User: The target is an ACT domain-containing protein from an unclassified Sphingomonas.

Target sequence: MTDPQQITVDFTPGEGAVGRIVGLVERRGFELRGLAMHDRDGRASMTLDLIARDAGRRLDVLDLQLRRLIGVHHVSTSPATDIAQ

Starting nanobody, numbered sequentially along the chain: EVQLVESGGGLVQPGGSLRLSCAASGYTGVLYLMGWYRQAPGKGREFVAAIDIKGRTVYADSVKGRFTISRDNSKNTVYLQMNSLRAEDTAVYYCAAEDRYDPDKDYWGQGTQVTVSS

Folding the sequences together gives this model.
Amino acid sequence: MTDPQQITVDFTPGEGAVGRIVGLVERRGFELRGLAMHDRDGRASMTLDLIARDAGRRLDVLDLQLRRLIGVHHVSTSPATDIAQ
Amino acid sequence: EVQLVESGGGLVQPGGSLRLSCAASGYTGVLYLMGWYRQAPGKGREFVAAIDIKGRTVYADSVKGRFTISRDNSKNTVYLQMNSLRAEDTAVYYCAAEDRYDPDKDYWGQGTQVTVSS
Repeated sequence: MTDPQQITVDFTPGEGAVGRIVGLVERRGFELRGLAMHDRDGRASMTLDLIARDAGRRLDVLDLQLRRLIGVHHVSTSPATDIAQ
Repeated sequence: EVQLVESGGGLVQPGGSLRLSCAASGYTGVLYLMGWYRQAPGKGREFVAAIDIKGRTVYADSVKGRFTISRDNSKNTVYLQMNSLRAEDTAVYYCAAEDRYDPDKDYWGQGTQVTVSS
């Protein structure tokens, strides 16, 4: 079992935006293990803790896949969280 | 019908170079994400490199510094320049692409064999 990896998506909130982001992530082979969202002044940020369902699924590819969605402005990924840190 | 056709595979000695091409036909417009995956005998499919419509690239760690992905949007064609080839790079290389507007629609090529052998 691998540690969850984290991706952060900055987006314009609106009808269906959260669903499109989460849905794309799951369809691209990641399991959602955590979700936090904050909205400030019409700009939202969502942080997703993800586990790949199989070897070879990559957050850097998912980053590019998310950037196509309407309203997504920025995507960033973090290295896998080390338990010791 | 959208078709992705790979070319440029072959037999090469370790340390050599190959350039793969993949052209998409039957698609109106520009594909969003184009890339390469590979599969060695008895192993699962492995990501190699991808490039999106704006030219942003990602690479597997095993190929960084040796492989370069590029694309020509006017031809819906993606290229993979493979330098400093190793025996571990031996695989069938598959071209893949994502539809411009439907995030759930992917297209795949038939594959081209790359063999790195002394």

Reply: All structures and binding outcomes here are computational predictions, not measurements.

User: What happens with binder mutations Asp99 to Tyr and Tyr101 to Arg in CDR3?

Reply: This variant is predicted to bind far worse than the starting design. Originally, the Asp99 backbone hydrogen-bonds to target Arg68, which Tyr101 only grazes. The variant cannot be placed reliably on the target, so its contacts are unknown and neither mutation can be singled out.

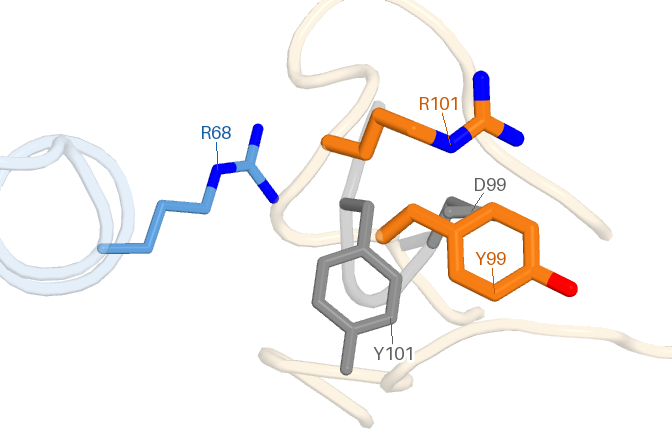
Asp99 to Tyr and Tyr101 to Arg near target Arg68, with old side chains gray, new ones orange and target residues blue. These views use one predicted model apiece and draw its polar contacts as dashes; the description keeps to bonds found in a majority of the models.

User: And Thr57 to Phe in CDR2?

Reply: Predicted binding is stronger, making this the current lead. Thr57 has no consistent partner, whereas Phe57 rests against target Ala84 and Gln85 and forms a backbone-to-backbone hydrogen bond with Ala84. The larger ring may help hold the target's tail, outweighing packing lost at binder Asp52 and Glu98.

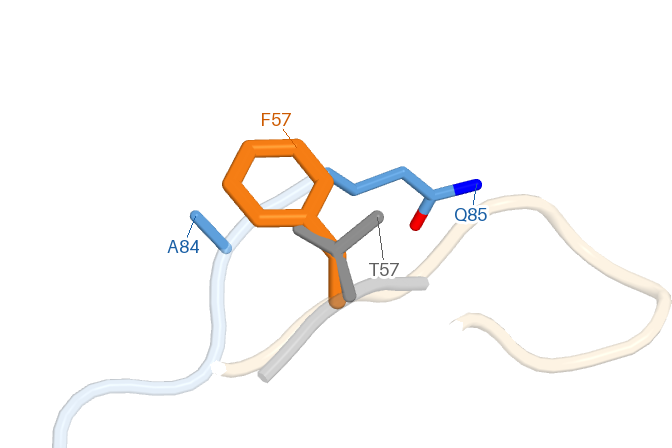
Thr57 to Phe beside target Ala84 and Gln85.

User: What about Tyr32 to Asp in CDR1, with Tyr101 to Asp?

Reply: The pair is predicted to impair binding severely. Tyr32 lies against target Leu64 and Arg68 and hydrogen-bonds to the Leu64 backbone. Asp32 gains a salt bridge to Arg68 but loses Leu64, as do binder Arg56 and Val58, while Asp101 finds no stable partner. A charge pair apparently cannot replace that hydrophobic coverage.

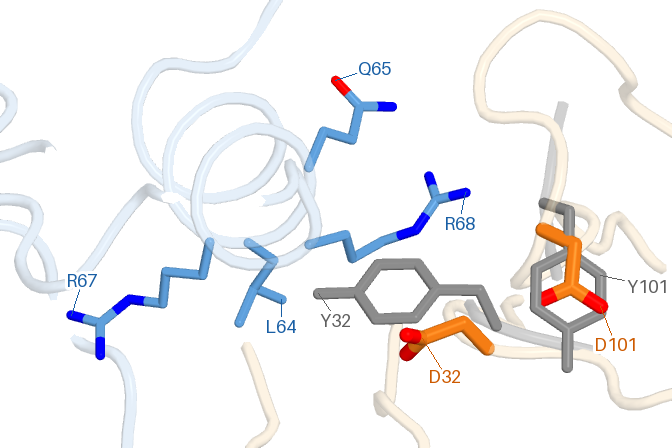
Tyr32 to Asp and Tyr101 to Asp, with target Leu64, Gln65, Arg67 and Arg68.

User: What does Lys54 to Thr do in CDR2?

Reply: Predicted binding is essentially unchanged, and the current lead keeps lysine. Both residues hydrogen-bond to target Gln85 through their backbone, which probably explains why the side chain matters little.

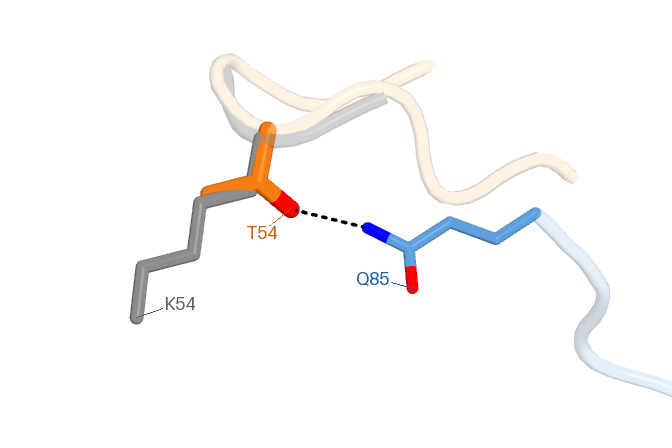
Lys54 to Thr beside target Gln85.

User: How about Tyr32 to Leu?

Reply: It is predicted to bind much more weakly, with no dependable binding arrangement. Leucine is hydrophobic but lacks tyrosine's ring and hydroxyl, which may be needed to cover target Leu64 and Arg68 while reaching the target backbone.

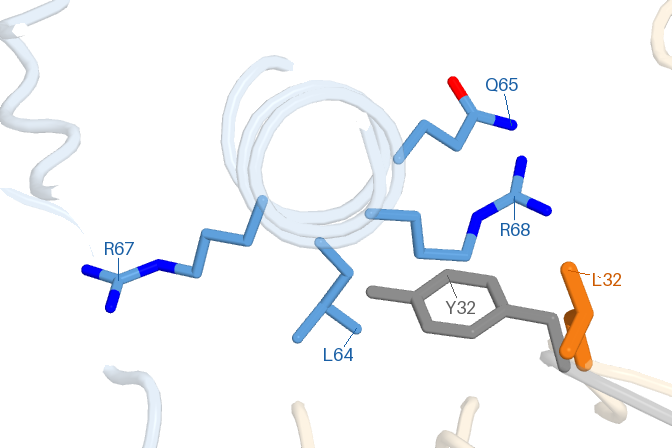
Tyr32 to Leu near target Leu64, Gln65, Arg67 and Arg68.

User: And its neighbor, Leu33 to Phe?

Reply: Predicted binding is far weaker. Leu33 makes a hydrophobic contact with target Leu64. A bulkier ring may not fit there, though the variant's placement is too uncertain to show this.

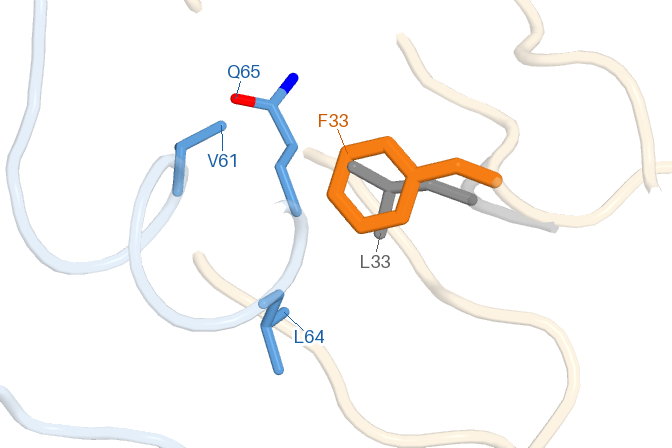
Leu33 to Phe near target Val61, Leu64 and Gln65.

User: What about Glu98 to Lys with Arg100 to Leu in CDR3?

Reply: Together they are predicted to impair binding greatly. Glu98 forms salt bridges with target Arg28 and Arg68 and hydrogen-bonds to Gln65, while binder Arg100 engages Arg68 through its backbone. No reliable complex emerges, plausibly because lysine brings positive charge between arginines, although the leucine could contribute.

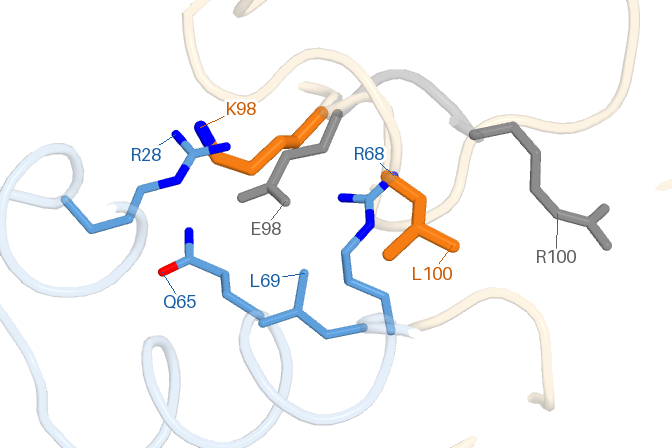
Glu98 to Lys and Arg100 to Leu, overlaid on the earlier design's pose, with target Arg28, Gln65 and Arg68.

User: What does Asp99 to Glu do?

Reply: This variant is predicted to bind much worse, despite keeping the charge. Glu99 only brushes target Arg68, which loses its hydrogen bonds to the binder backbone at 99 and 100 and its packing with binder Pro103. The extra methylene may disturb the loop's shape.

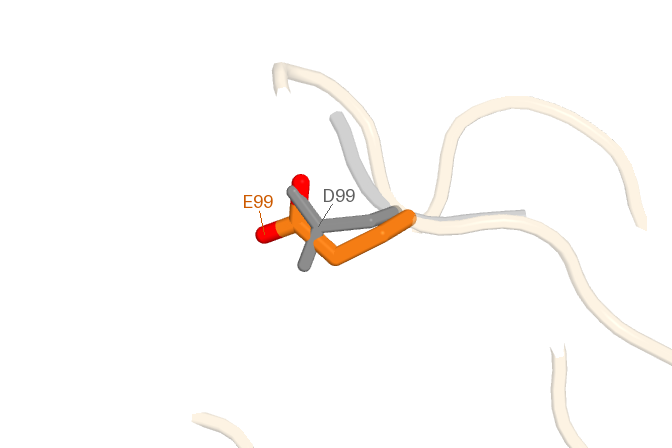
Asp99 to Glu, with no target residue close enough to draw.

User: And Tyr32 to Arg with Arg56 to Tyr in CDR2?

Reply: Predicted binding is much weaker. In the current lead, both residues touch target Leu64, and Arg56 also meets target Arg67 and Gln85. The new contacts cannot be established, but Arg32 might be repelled by target Arg68, besides lacking the tyrosine ring.

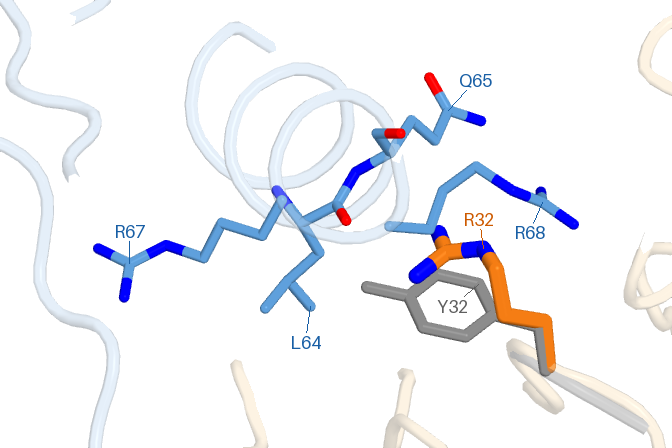
Tyr32 to Arg, overlaid on the earlier design's pose, with target Leu64, Arg67 and Arg68.

User: How does Phe57 to Tyr compare?

Reply: It is predicted to bind about as well, so Phe57 stays. Tyrosine keeps the backbone bond to target Ala84 and the packing against Ala84 and Gln85, suggesting that its hydroxyl adds little.

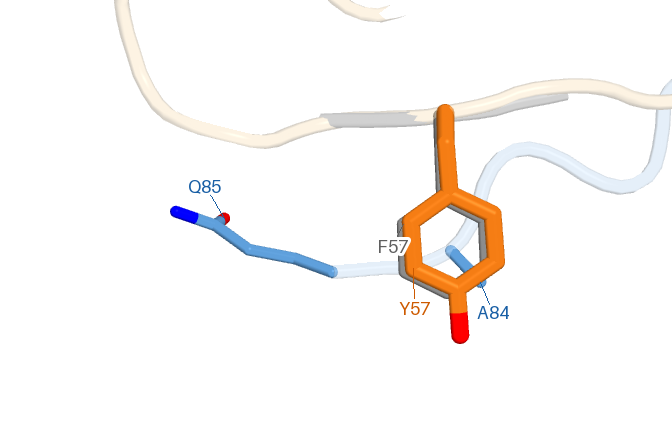
Phe57 to Tyr beside target Ala84 and Gln85.

User: What about Arg56 to Phe with Tyr59 to Met in CDR2?

Reply: This variant is predicted to bind more tightly and becomes the current lead. Phe56 gives up target Leu64 and Arg67, keeps Gln85 and gains Ile83, removing a close approach of positive charges. Met59 only skims target Arg58, losing the backbone hydrogen bond of Tyr59. Reduced repulsion could help, but the mutations' effects are not separated.

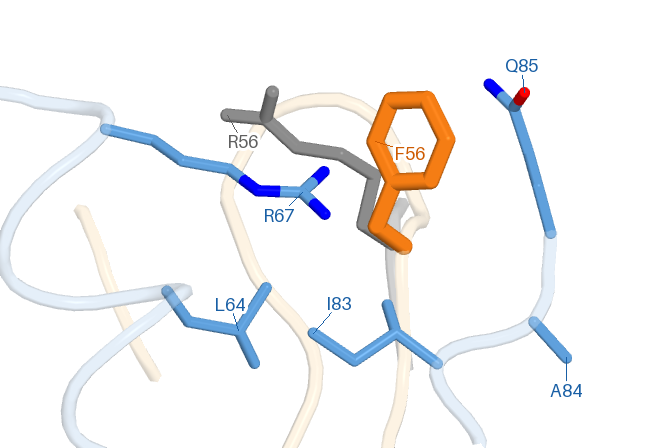
Arg56 to Phe among target Leu64, Arg67, Ile83 and Gln85.

User: And Phe56 to Arg, with Pro103 to Asp in CDR3?

Reply: The combination is predicted to improve binding and becomes the current lead, retaining Phe57 and Met59. Pro103 rests against target Arg68 and Leu69. Asp103 instead forms salt bridges with target Arg27 and Arg68 and touches Leu24, keeping the backbone bond to Arg28. Target Arg68 also trades its bonds to binder Glu98 and Asp99 for ones to Tyr32 and Tyr101. Since Arg56 again sits near positive target Arg67, the added acid is the likelier cause, though it is not isolated.

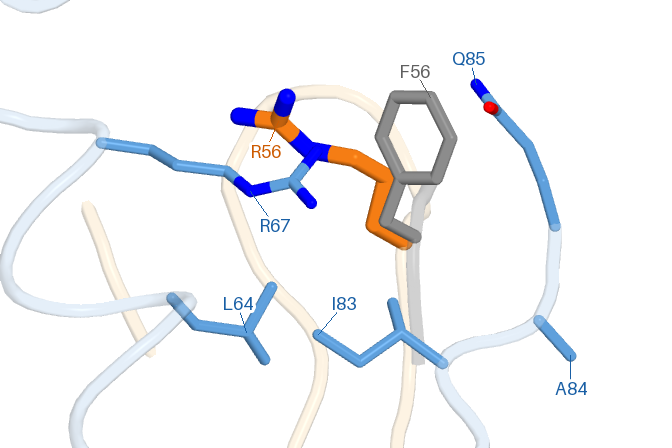
Phe56 to Arg among target Leu64, Arg67, Ile83 and Gln85.

User: What happens with Arg100 to Ser and Asp103 to Glu?

Reply: Predicted binding is weaker. Ser100 keeps the backbone bond to target Arg68, and Glu103 keeps the salt bridges but loses target Leu24. Binder Tyr101 also loses its bond to Arg68. The longer acid may fit less well, or the serine may alter the loop.

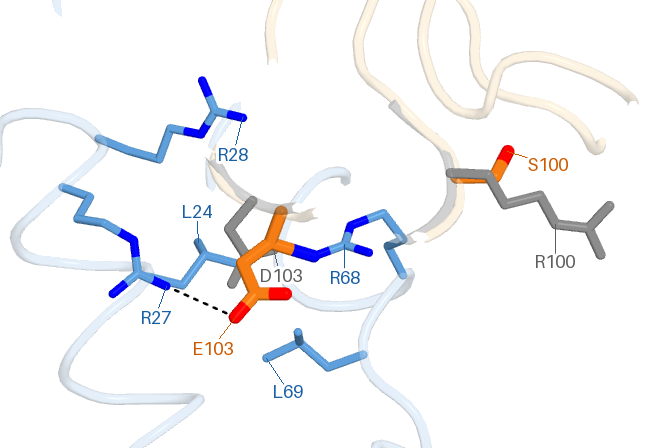
Asp103 to Glu and Arg100 to Ser near target Leu24, Arg27, Arg28 and Arg68.

User: How about Asp102 to Glu with Asp104 to Gln in CDR3?

Reply: Predicted binding stays about level, so the current lead stands. Either acid at 102 scarcely reaches target Arg68. Gln104 replaces the salt bridge to target Arg27 with a hydrogen bond to its backbone and packing against Arg27 and Arg28, perhaps offsetting contacts lost by binder Glu98 and Asp103.

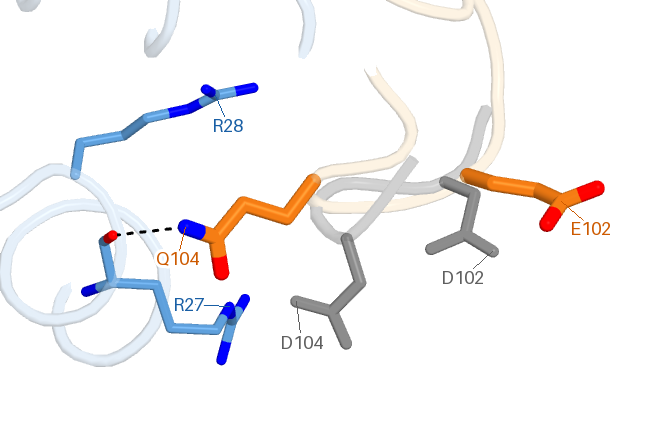
Asp104 to Gln and Asp102 to Glu, with target Arg27 and Arg28.

User: And Tyr32 to Trp with Arg100 to Gln?

Reply: This variant is predicted to bind worse. Trp32 keeps the hydrogen bond to the backbone of target Leu64, loses that to Arg68, and shifts its packing from Leu64 to Arg67. Gln100 loses the backbone bond to target Arg68. Either mutation could be responsible.

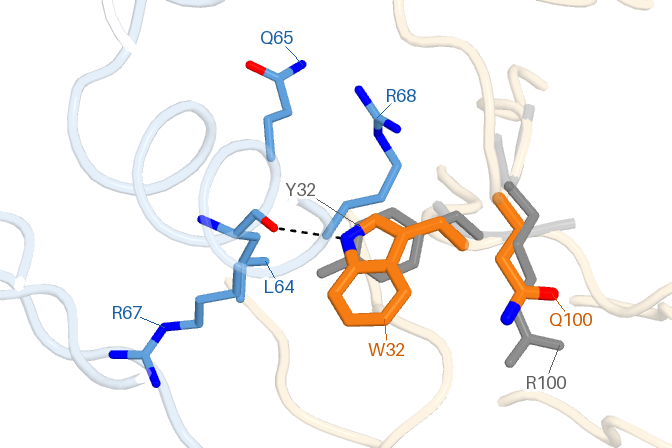
Tyr32 to Trp and Arg100 to Gln near target Leu64, Arg67 and Arg68.

User: What does Asp104 to Pro do?

Reply: It is predicted to bind far more weakly. Proline contacts target Arg28 and Arg68 but forfeits the Arg27 salt bridge. Despite new bonds from binder Glu98 and Asp102, the backbones of binder Arg100 and Tyr101 release target Arg68. Since glutamine is tolerated here in a paired variant, proline's rigidity seems a likelier cause than lost charge.

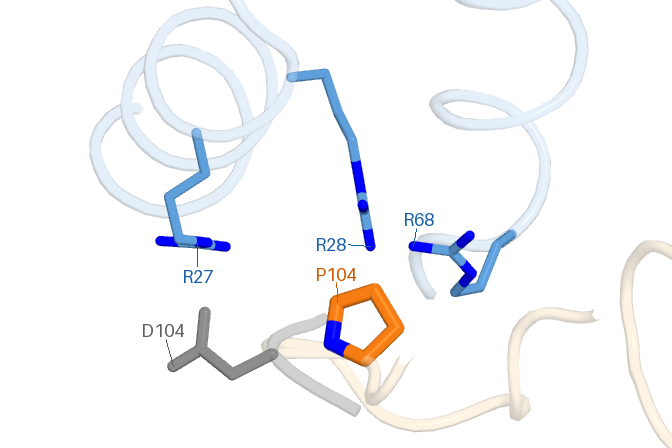
Asp104 to Pro near target Arg27, Arg28 and Arg68.

User: Which design is best overall?

Reply: The one carrying Thr57 to Phe, Tyr59 to Met and Pro103 to Asp, which is predicted to bind far better than the start, with a confidently modelled interface.

Its sequence: EVQLVESGGGLVQPGGSLRLSCAASGYTGVLYLMGWYRQAPGKGREFVAAIDIKGRFVMADSVKGRFTISRDNSKNTVYLQMNSLRAEDTAVYYCAAEDRYDDDKDYWGQGTQVTVSS

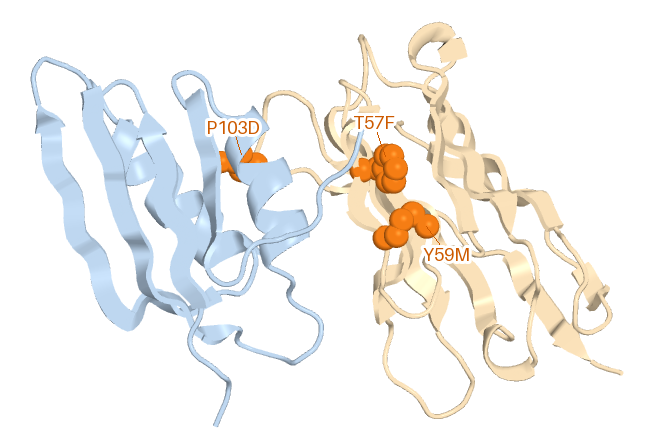
The final complex, with the target pale blue, the binder pale orange and side chains that differ from the start as orange spheres.

User: What does this target want from a binder?

Reply: The predictions favor an acidic CDR3 facing target Arg27, Arg28 and Arg68, with salt bridges from binder Glu98, Asp103, Asp104 and Asp106, although 104 appears to accept glutamine. Around target Leu64, they favor hydrophobic coverage by binder Tyr32, Leu33 and Val58, with the tyrosine also bonding to the target backbone. Against the target's tail, they favor Phe or Tyr at binder position 57. Binder position 54 accepts Lys or Thr, while the contacts do not explain any benefit from Met59.

In the binder, the predictions argue against replacing Tyr32, enlarging Leu33, reversing the charge at 98, or risking CDR3's shape by changing Asp99 or putting proline at 104.